# A nanobody against an enterococcal phosphotransferase IIB subunit

A tyrosine on one of the target's helices stood out in this site, its ring surrounded by aliphatic side chains of the starting nanobody. The target was an Enterococcus protein of the phosphotransferase system lactose/cellobiose-specific IIB subunit family.

Target sequence: MATTSMNNPQKHAEQKMKTIVIFDLSFNFISTNGSLQTQFLEMKLAKFLREKNQSWALKIYEASQIDEHASEADIILLTPTFAYAKEEIEKKFPQIPVIAISKAEYGTMDLDHLWEKIKTVL

Starting nanobody (VHH): QLQLVESGGGLVQAGGSMRLSCAASGSVTNYIDGWHRQAPGKQRELVAAIKDTSTTYDDSVKGRFTISRDNTKNTVYLQMNSLKVEDTAVYYCARVSFSTPLPVYWGQGTQVTVSS

Backbone model:
Amino acid sequence: MATTSMNNPQKHAEQKMKTIVIFDLSFNFISTNGSLQTQFLEMKLAKFLREKNQSWALKIYEASQIDEHASEADIILLTPTFAYAKEEIEKKFPQIPVIAISKAEYGTMDLDHLWEKIKTVL
Amino acid sequence: QLQLVESGGGLVQAGGSMRLSCAASGSVTNYIDGWHRQAPGKQRELVAAIKDTSTTYDDSVKGRFTISRDNTKNTVYLQMNSLKVEDTAVYYCARVSFSTPLPVYWGQGTQVTVSS
């Protein structure tokens, strides 16, 4: 009913799934799903959010696809290899919050800390 | 269209120095150049990046490595001093352009091997 209609703010908010888009700067573009570590992060984050009763769509794209896919995001996450681009991405897409995933968060899959960062821009 | 060509890699003893070069064969505006590395069995990691005069370094190389640019030669450099065995990796230069379109360019990589 209201999935395509934006006339009822309450109904729209209840039916719209928010999207987290992860951009990964990787060399070996064997798959559109980023590096294996980034795919693993996405799977664990999806499970983590479901356990918190959060309904988010998660997508991974290669950094070179940011112009094509940034508009899909309610929040952009950058993996550590692309984190240095945060300021430039914020300038280019000023209405989309951008969070750089730290090496520690990424390496240890510290989803609690990452989620606290995500909540600051909700 | 834009091509990046690395040079300068090879074999070096621990404690030694080496300079990598990355020559760009084209021009873009509003970009960041970076050096990344990938050791056997590990994920590719950022080593250093430079935009204009602003630089960023991975903590593991800070104080030992220096990234720089020569705009007249359209070339970015990585000066590596006090090399350690754990610096052994294939080193890749990358350029990320924030102009439209937003292309990412990679070099083919150059091997750096640090022997004890």

All structures and binding effects described here were computed rather than measured, and they may be mistaken. Residues are numbered sequentially along each chain, not by an antibody scheme.

That tyrosine, Tyr84, met the binder's Ile32 in CDR1, Leu46 in the framework and Ala49 in CDR2. The target's Lys103 formed salt bridges with the binder's Glu45 and Asp58, while CDR3 touched both the Tyr84 helix and a patch around the target's Leu25 and Ala63. Each mutant was made from the current lead and compared with it, beginning with the starting design.

## CDR3 and the CDR2 salt bridge

F98L+L102V was a far poorer predicted binder than the starting design. In CDR3, Phe98 had rested against the target's Ala85, Glu88 and Ile89, with its backbone hydrogen-bonded to Lys92, whereas the binder's Leu102 had no consistent partner. The mutant could not be placed reliably on the target. Loss of the aromatic ring seemed the likelier cause, but the two substitutions were not separated.

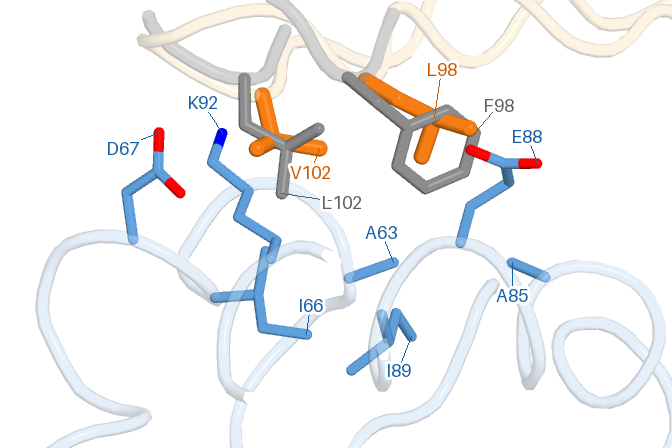
F98L+L102V, with the old side chains in gray, the new ones in orange, and target residues including Ile66, Ala85, Glu88 and Lys92 in blue. Here and below, any dashes link polar atoms that lie close in one sampled model; only those that persist from model to model count as bonds in the text.

With D58T+V104I, computed binding went down sharply. Asp58 in CDR2 had paired with the target's Lys103, and Val104 in CDR3 had fitted against the target's Leu25, Ala63 and Ser64. No dependable binding geometry emerged afterward. Threonine lacks the charge for a salt bridge, and isoleucine's extra carbon could have crowded the patch, so either substitution might have been responsible.

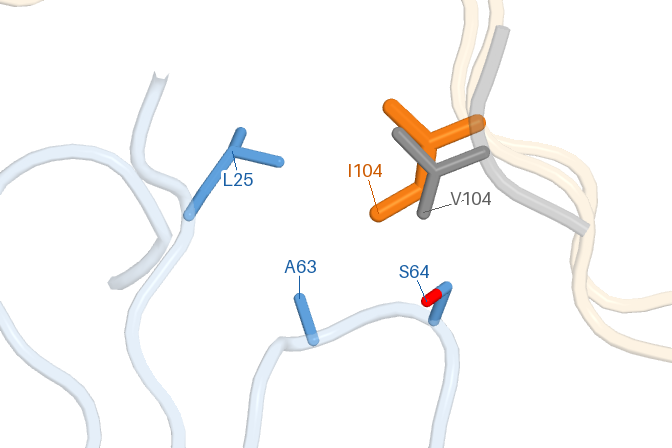
V104I beside the target's Leu25, Ala63 and Ser64.

Predicted affinity was much lower for F98D. The binder's ring, which had covered the target's Ala85, Glu88 and Ile89, gave way to a short carboxylate, and the nanobody's placement became uncertain. Aspartate probably offered too little nonpolar surface and brought a like charge near Glu88. The starting design remained the current lead.

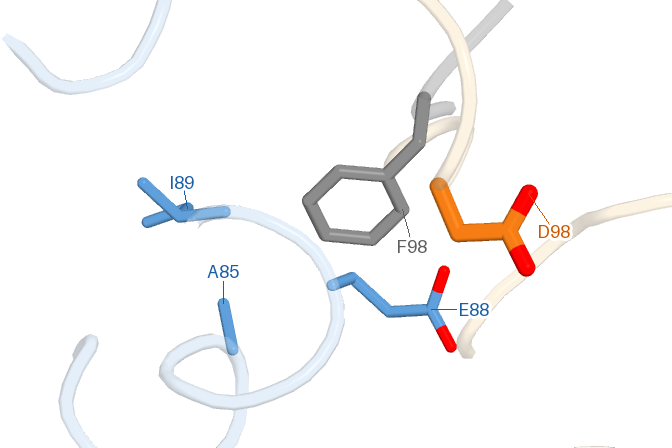
F98D laid onto the earlier design's pose, with the target's Ala85, Glu88 and Ile89.

## The Tyr84 helix and the Ile66–Asp67 patch

A49G+L102I was a better predicted binder and became the current lead. In CDR2, Ala49 had pressed against the target's Tyr84, which Gly49 only grazed. In CDR3, where leucine had made no steady contact, Ile102 lay against the target's Ile66 and Asp67 and formed a backbone hydrogen bond to Asp67. The binder's Thr100 also gained a hydrogen bond to the target's Lys92. A better-seated CDR3 plausibly explained the gain, although neither substitution could be credited alone.

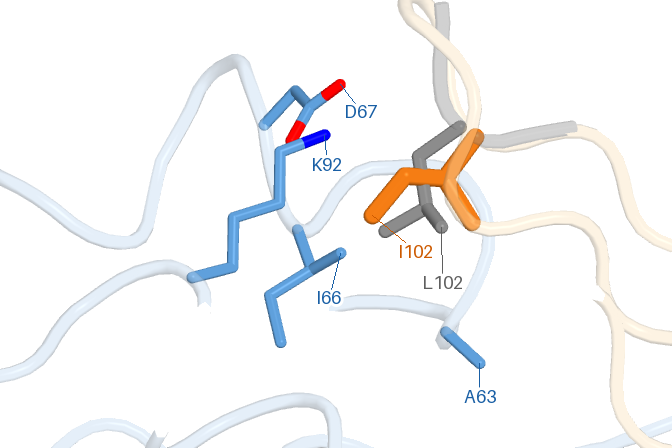
L102I among the target's Ala63, Ile66, Asp67 and Lys92.

F98E sent computed binding far below that of the new lead. The binder's Phe98 had contacted the target's Ala85 and Glu88 and hydrogen-bonded through its backbone to Lys92; with glutamate, no convincing complex was found. Glutamate reaches farther than aspartate, but presumably shared its drawbacks: no ring, and a negative charge beside Glu88.

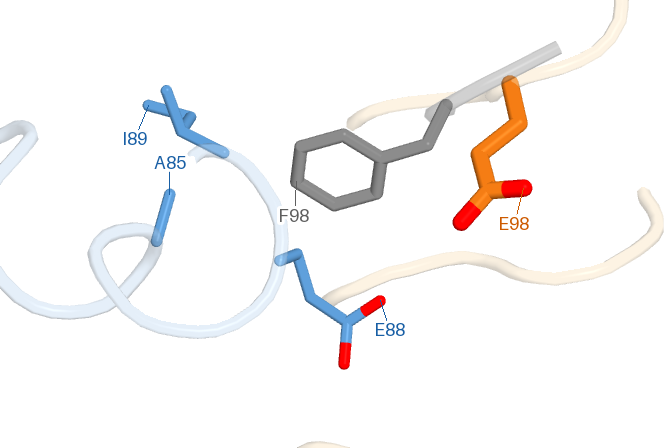
F98E superimposed on the earlier design's pose, near the target's Ala85, Glu88 and Ile89.

For G34W, predicted affinity was far lower. Gly34 in CDR1 had just brushed the target's Tyr84. The mutant adopted a different pose, in which Trp34 lay against the target's Glu62 and hydrogen-bonded to it. The indole probably had no room in the original arrangement, and its new contacts evidently did not make up for the move.

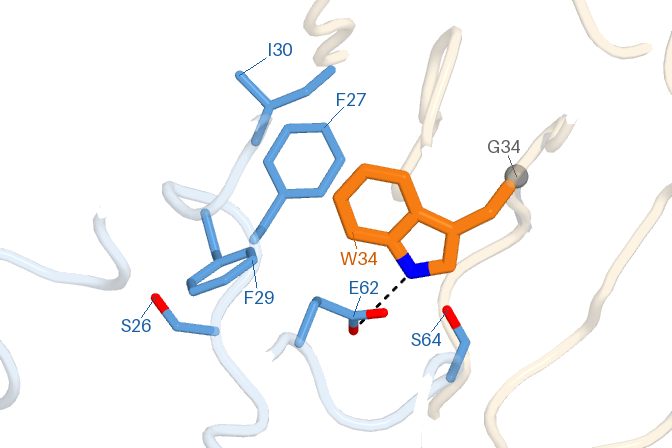
G34W with the old binder laid onto the new pose, near target residues including Phe27, Phe29 and Glu62.

K51N+I102Y made a poorer predicted binder. In CDR2, Lys51 had leaned on the target's Glu88, whereas Asn51 hydrogen-bonded to Glu87. The binder's Tyr102 still touched the target's Ile66 and Asp67 but lacked the backbone hydrogen bond. Elsewhere the binder's Leu46 gained contact with the target's Thr81, but Phe98 lost the target's Ala85, Thr100 lost its bond to Lys92, and framework Trp106 lost the target's Ser26. The bulky tyrosine may have displaced CDR3, though the asparagine could also have contributed.

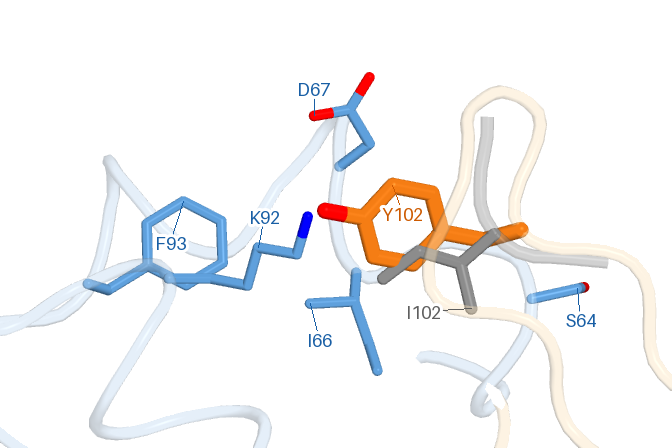
I102Y with the target's Ser64, Ile66, Asp67, Lys92 and Phe93.

Computed binding was about unchanged by V28L+I102L, and the current lead was kept. Binder position 28 in CDR1 had no lasting contact as either valine or leucine. Leu102 retained the contact with the target's Ile66 and the backbone hydrogen bond to Asp67, while giving up close packing against Asp67; the binder's Trp106 lost the target's Ser26. This suggested that either leucine or isoleucine could serve at position 102.

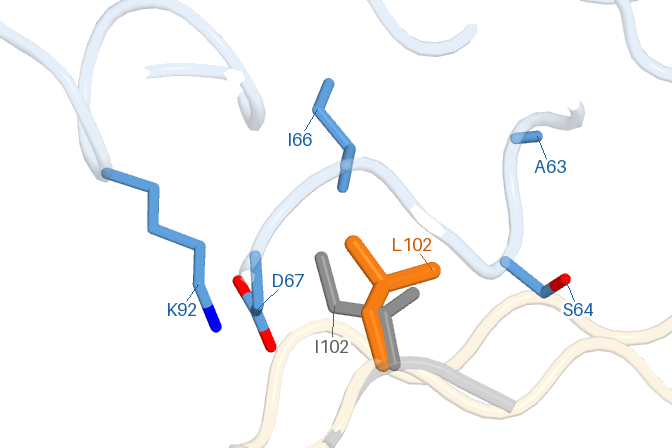
I102L next to target residues including Ala63, Ile66 and Asp67.

F98R gave a much lower predicted affinity. In place of the binder's contacts with the target's Ala85, Glu88 and Lys92, there was no well-defined complex to inspect. Arginine could in principle have paired with Glu88, yet it fared like the acidic residues. The position therefore seemed to depend more on nonpolar packing than on complementary charge.

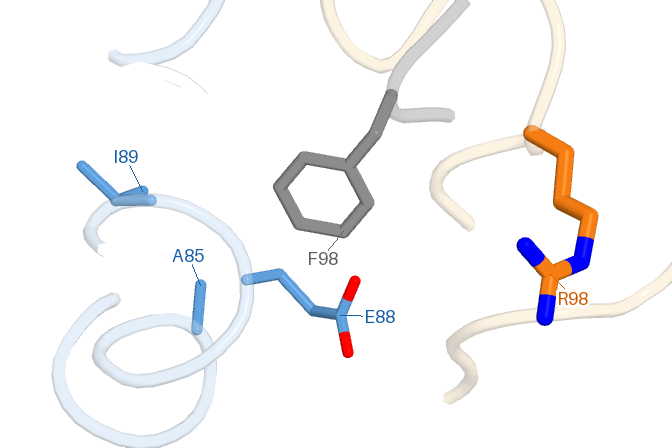
F98R placed on the earlier design's pose, beside the target's Ala85, Glu88 and Ile89.

## CDR1 and CDR2 around Tyr84

Computed binding went down steeply with I32V+G49A. The binder's Ile32 had spanned the target's Tyr84, Ala85 and Glu88, with Gly49 at the edge of Tyr84, and the mutant had no trustworthy placement. Because alanine at 49 had been compatible with the starting pose, suspicion fell on the methyl group removed from Ile32. That remained an inference, since I32V was never tried alone.

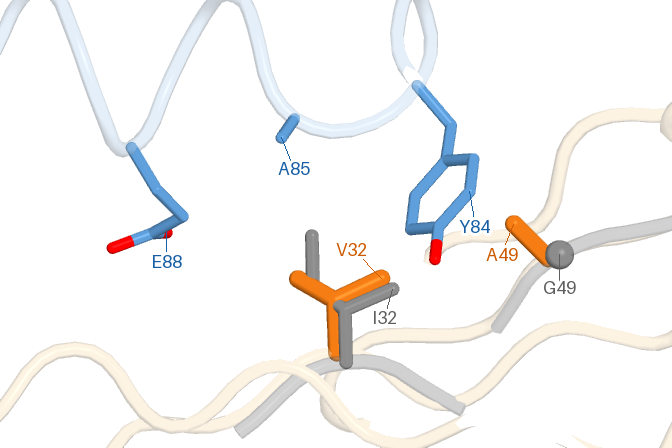
I32V+G49A around the target's Tyr84, Ala85 and Glu88.

The G49P mutant had lower predicted affinity than the current lead. The binder's Pro49 made fuller contact with the target's Tyr84 than glycine had, but the binder's Ile32 lost the target's Ala85. Proline restricts the backbone and removes an amide hydrogen, which may have disturbed the neighboring fit enough to outweigh the added contact.

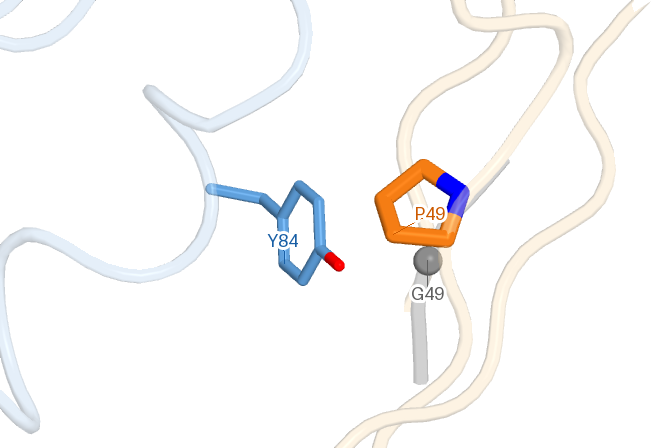
G49P beside the target's Tyr84.

## Around the target's Lys103, Asp67 and Lys92

D58Y+I102R was a much poorer predicted binder. The substitutions removed the binder's carboxylate opposite the target's Lys103 and put a long, charged side chain where Ile102 had met the target's Ile66 and Asp67. The resulting pose was too uncertain to interpret. Both the lost salt bridge and a poor match with the nonpolar Ile66 were plausible causes.

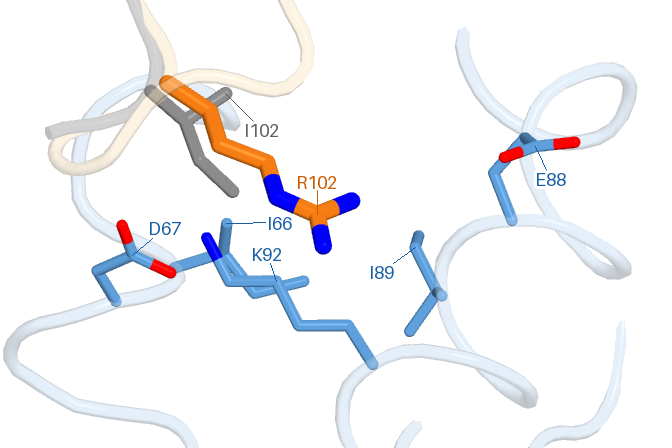
I102R overlaid on the earlier design's pose, with target residues including Ile66, Asp67 and Lys92.

After G34A+T100N, computed binding was down by a wide margin. The binder's Ala34 sat against the target's Tyr84, which glycine had only skimmed, and Val96 in CDR3 also gained contact with that ring. However, the binder's Asn100 scarcely reached the target's Asp67 and lacked threonine's hydrogen bond to Lys92. The missing bond, crowding at Tyr84, or both could have accounted for the drop.

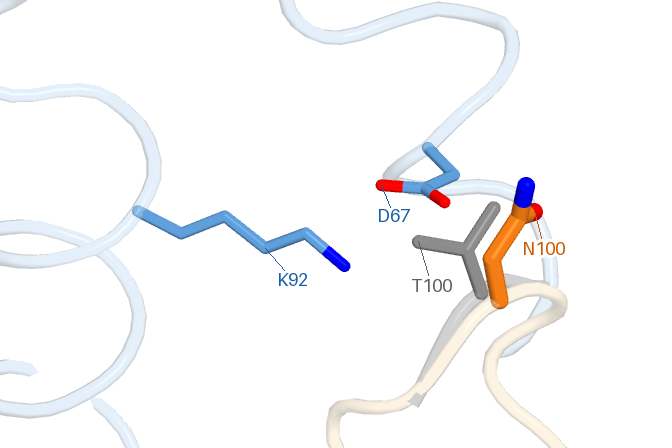
T100N with the target's Asp67 and Lys92.

## The helix face at Glu88

F98M lowered predicted affinity. The binder's Met98 kept the contact with the target's Glu88 and the backbone hydrogen bond to Lys92, but no longer reached Ala85. The penalty was milder than with the charged replacements, suggesting that a flexible nonpolar chain could do part of the work of a flat aromatic ring.

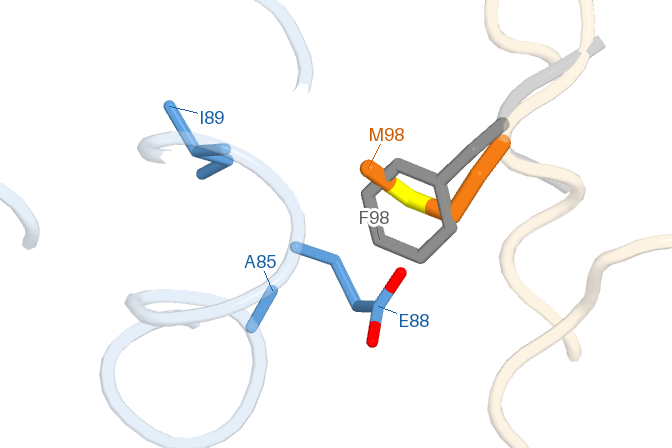
F98M alongside the target's Ala85, Glu88 and Ile89.

With K51T, computed binding went up, and the substitution joined A49G+L102I in the current lead. The binder's Lys51 had lain against the target's Glu88, whereas Thr51 made only a glancing contact with Tyr84. The gains appeared elsewhere: the binder's Thr53 hydrogen-bonded to the target's Glu87 and Leu46 met the target's Thr81, although Trp106 lost the target's Ser26. The lysine had formed no salt bridge despite its acidic neighbor, and a shorter residue may have let CDR2 settle closer to the helix.

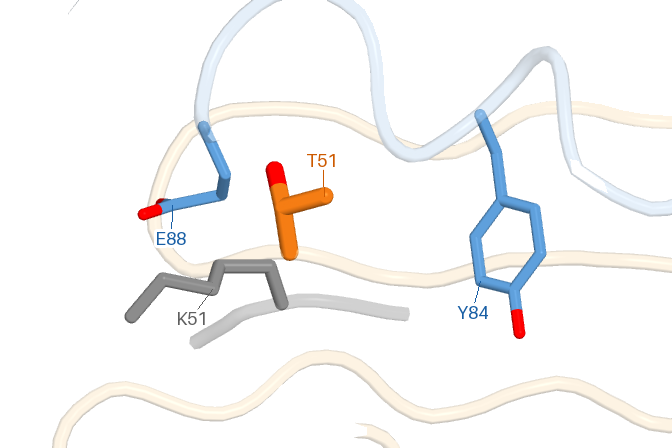
K51T near the target's Tyr84 and Glu88.

## CDR3 along Ala63 to Asp67

Predicted affinity was higher for I102L+P103S, and both substitutions were carried forward. In the K51T lead, the binder's Ile102 had touched the target's Ile66, Asp67 and Lys92. Leu102 instead rested on Ala63 and Ile66 and made a backbone hydrogen bond to Asp67. Binder position 103 had no steady contact before or after. The binder's Thr100 gained packing against Asp67, while its Leu46, Val96 and Val104 lost the target's Thr81, Phe82 and Ser64, respectively. These mixed changes did not clearly explain the gain. Removing proline may have relaxed the loop, but P103S was not isolated.

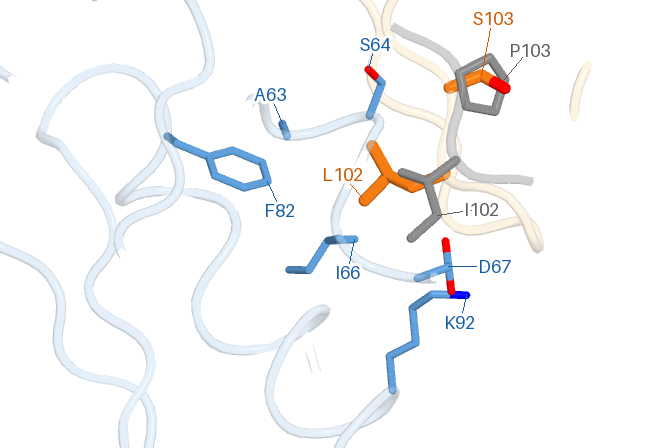
I102L+P103S with target residues including Ala63, Ile66, Asp67 and Phe82.

## The whole interface

This last mutant was the best design overall, with a confidently modelled interface and far higher predicted affinity than the start. It carried A49G+K51T+P103S, position 102 having returned to leucine.

Final nanobody: QLQLVESGGGLVQAGGSMRLSCAASGSVTNYIDGWHRQAPGKQRELVAGITDTSTTYDDSVKGRFTISRDNTKNTVYLQMNSLKVEDTAVYYCARVSFSTPLSVYWGQGTQVTVSS

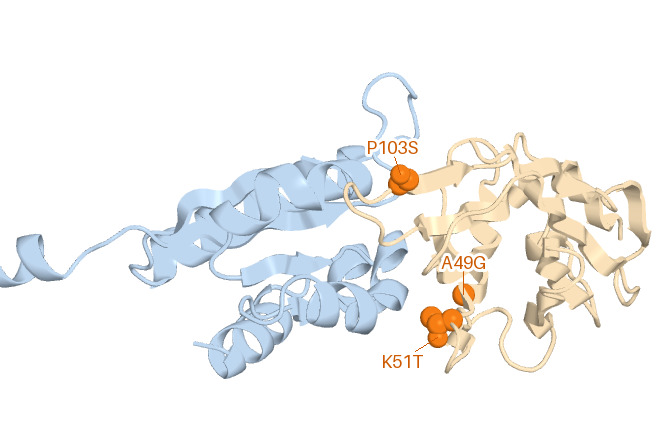
The final complex, with the target in pale blue, the binder in pale orange and the side chains that differ from the start as orange spheres.

The predictions favored a binder that covered the target's Tyr84 helix with nonpolar side chains. The clearest requirement was the binder's Phe98 against the target's Ala85 and Glu88: methionine was a poorer substitute, and either charge was far poorer. The binder's Ile32 and Leu46 lay against Tyr84, and its Val104 and Trp106 covered the target's Leu25. Framework His36 and Gln43 met the target's Thr81 and Gln37 but were never varied.

The favored designs also held leucine or isoleucine at binder position 102 against the target's Ile66, usually with a backbone hydrogen bond to Asp67. They kept Thr100 as a hydrogen-bond partner for the target's Lys92, and the acidic Glu45 and Asp58 opposite the target's Lys103. The evidence for binder positions 32, 58, 100, 102 and 104 came only from paired substitutions, and Glu45, Leu46 and Trp106 were untested.

Beside Tyr84, the predictions preferred small binder residues: glycine at 34 and 49, and threonine at 51. They argued against bulk at 34, proline at 49 and charge at 98, and less certainly against shortening Ile32, removing the acid at 58 or placing tyrosine or arginine at 102.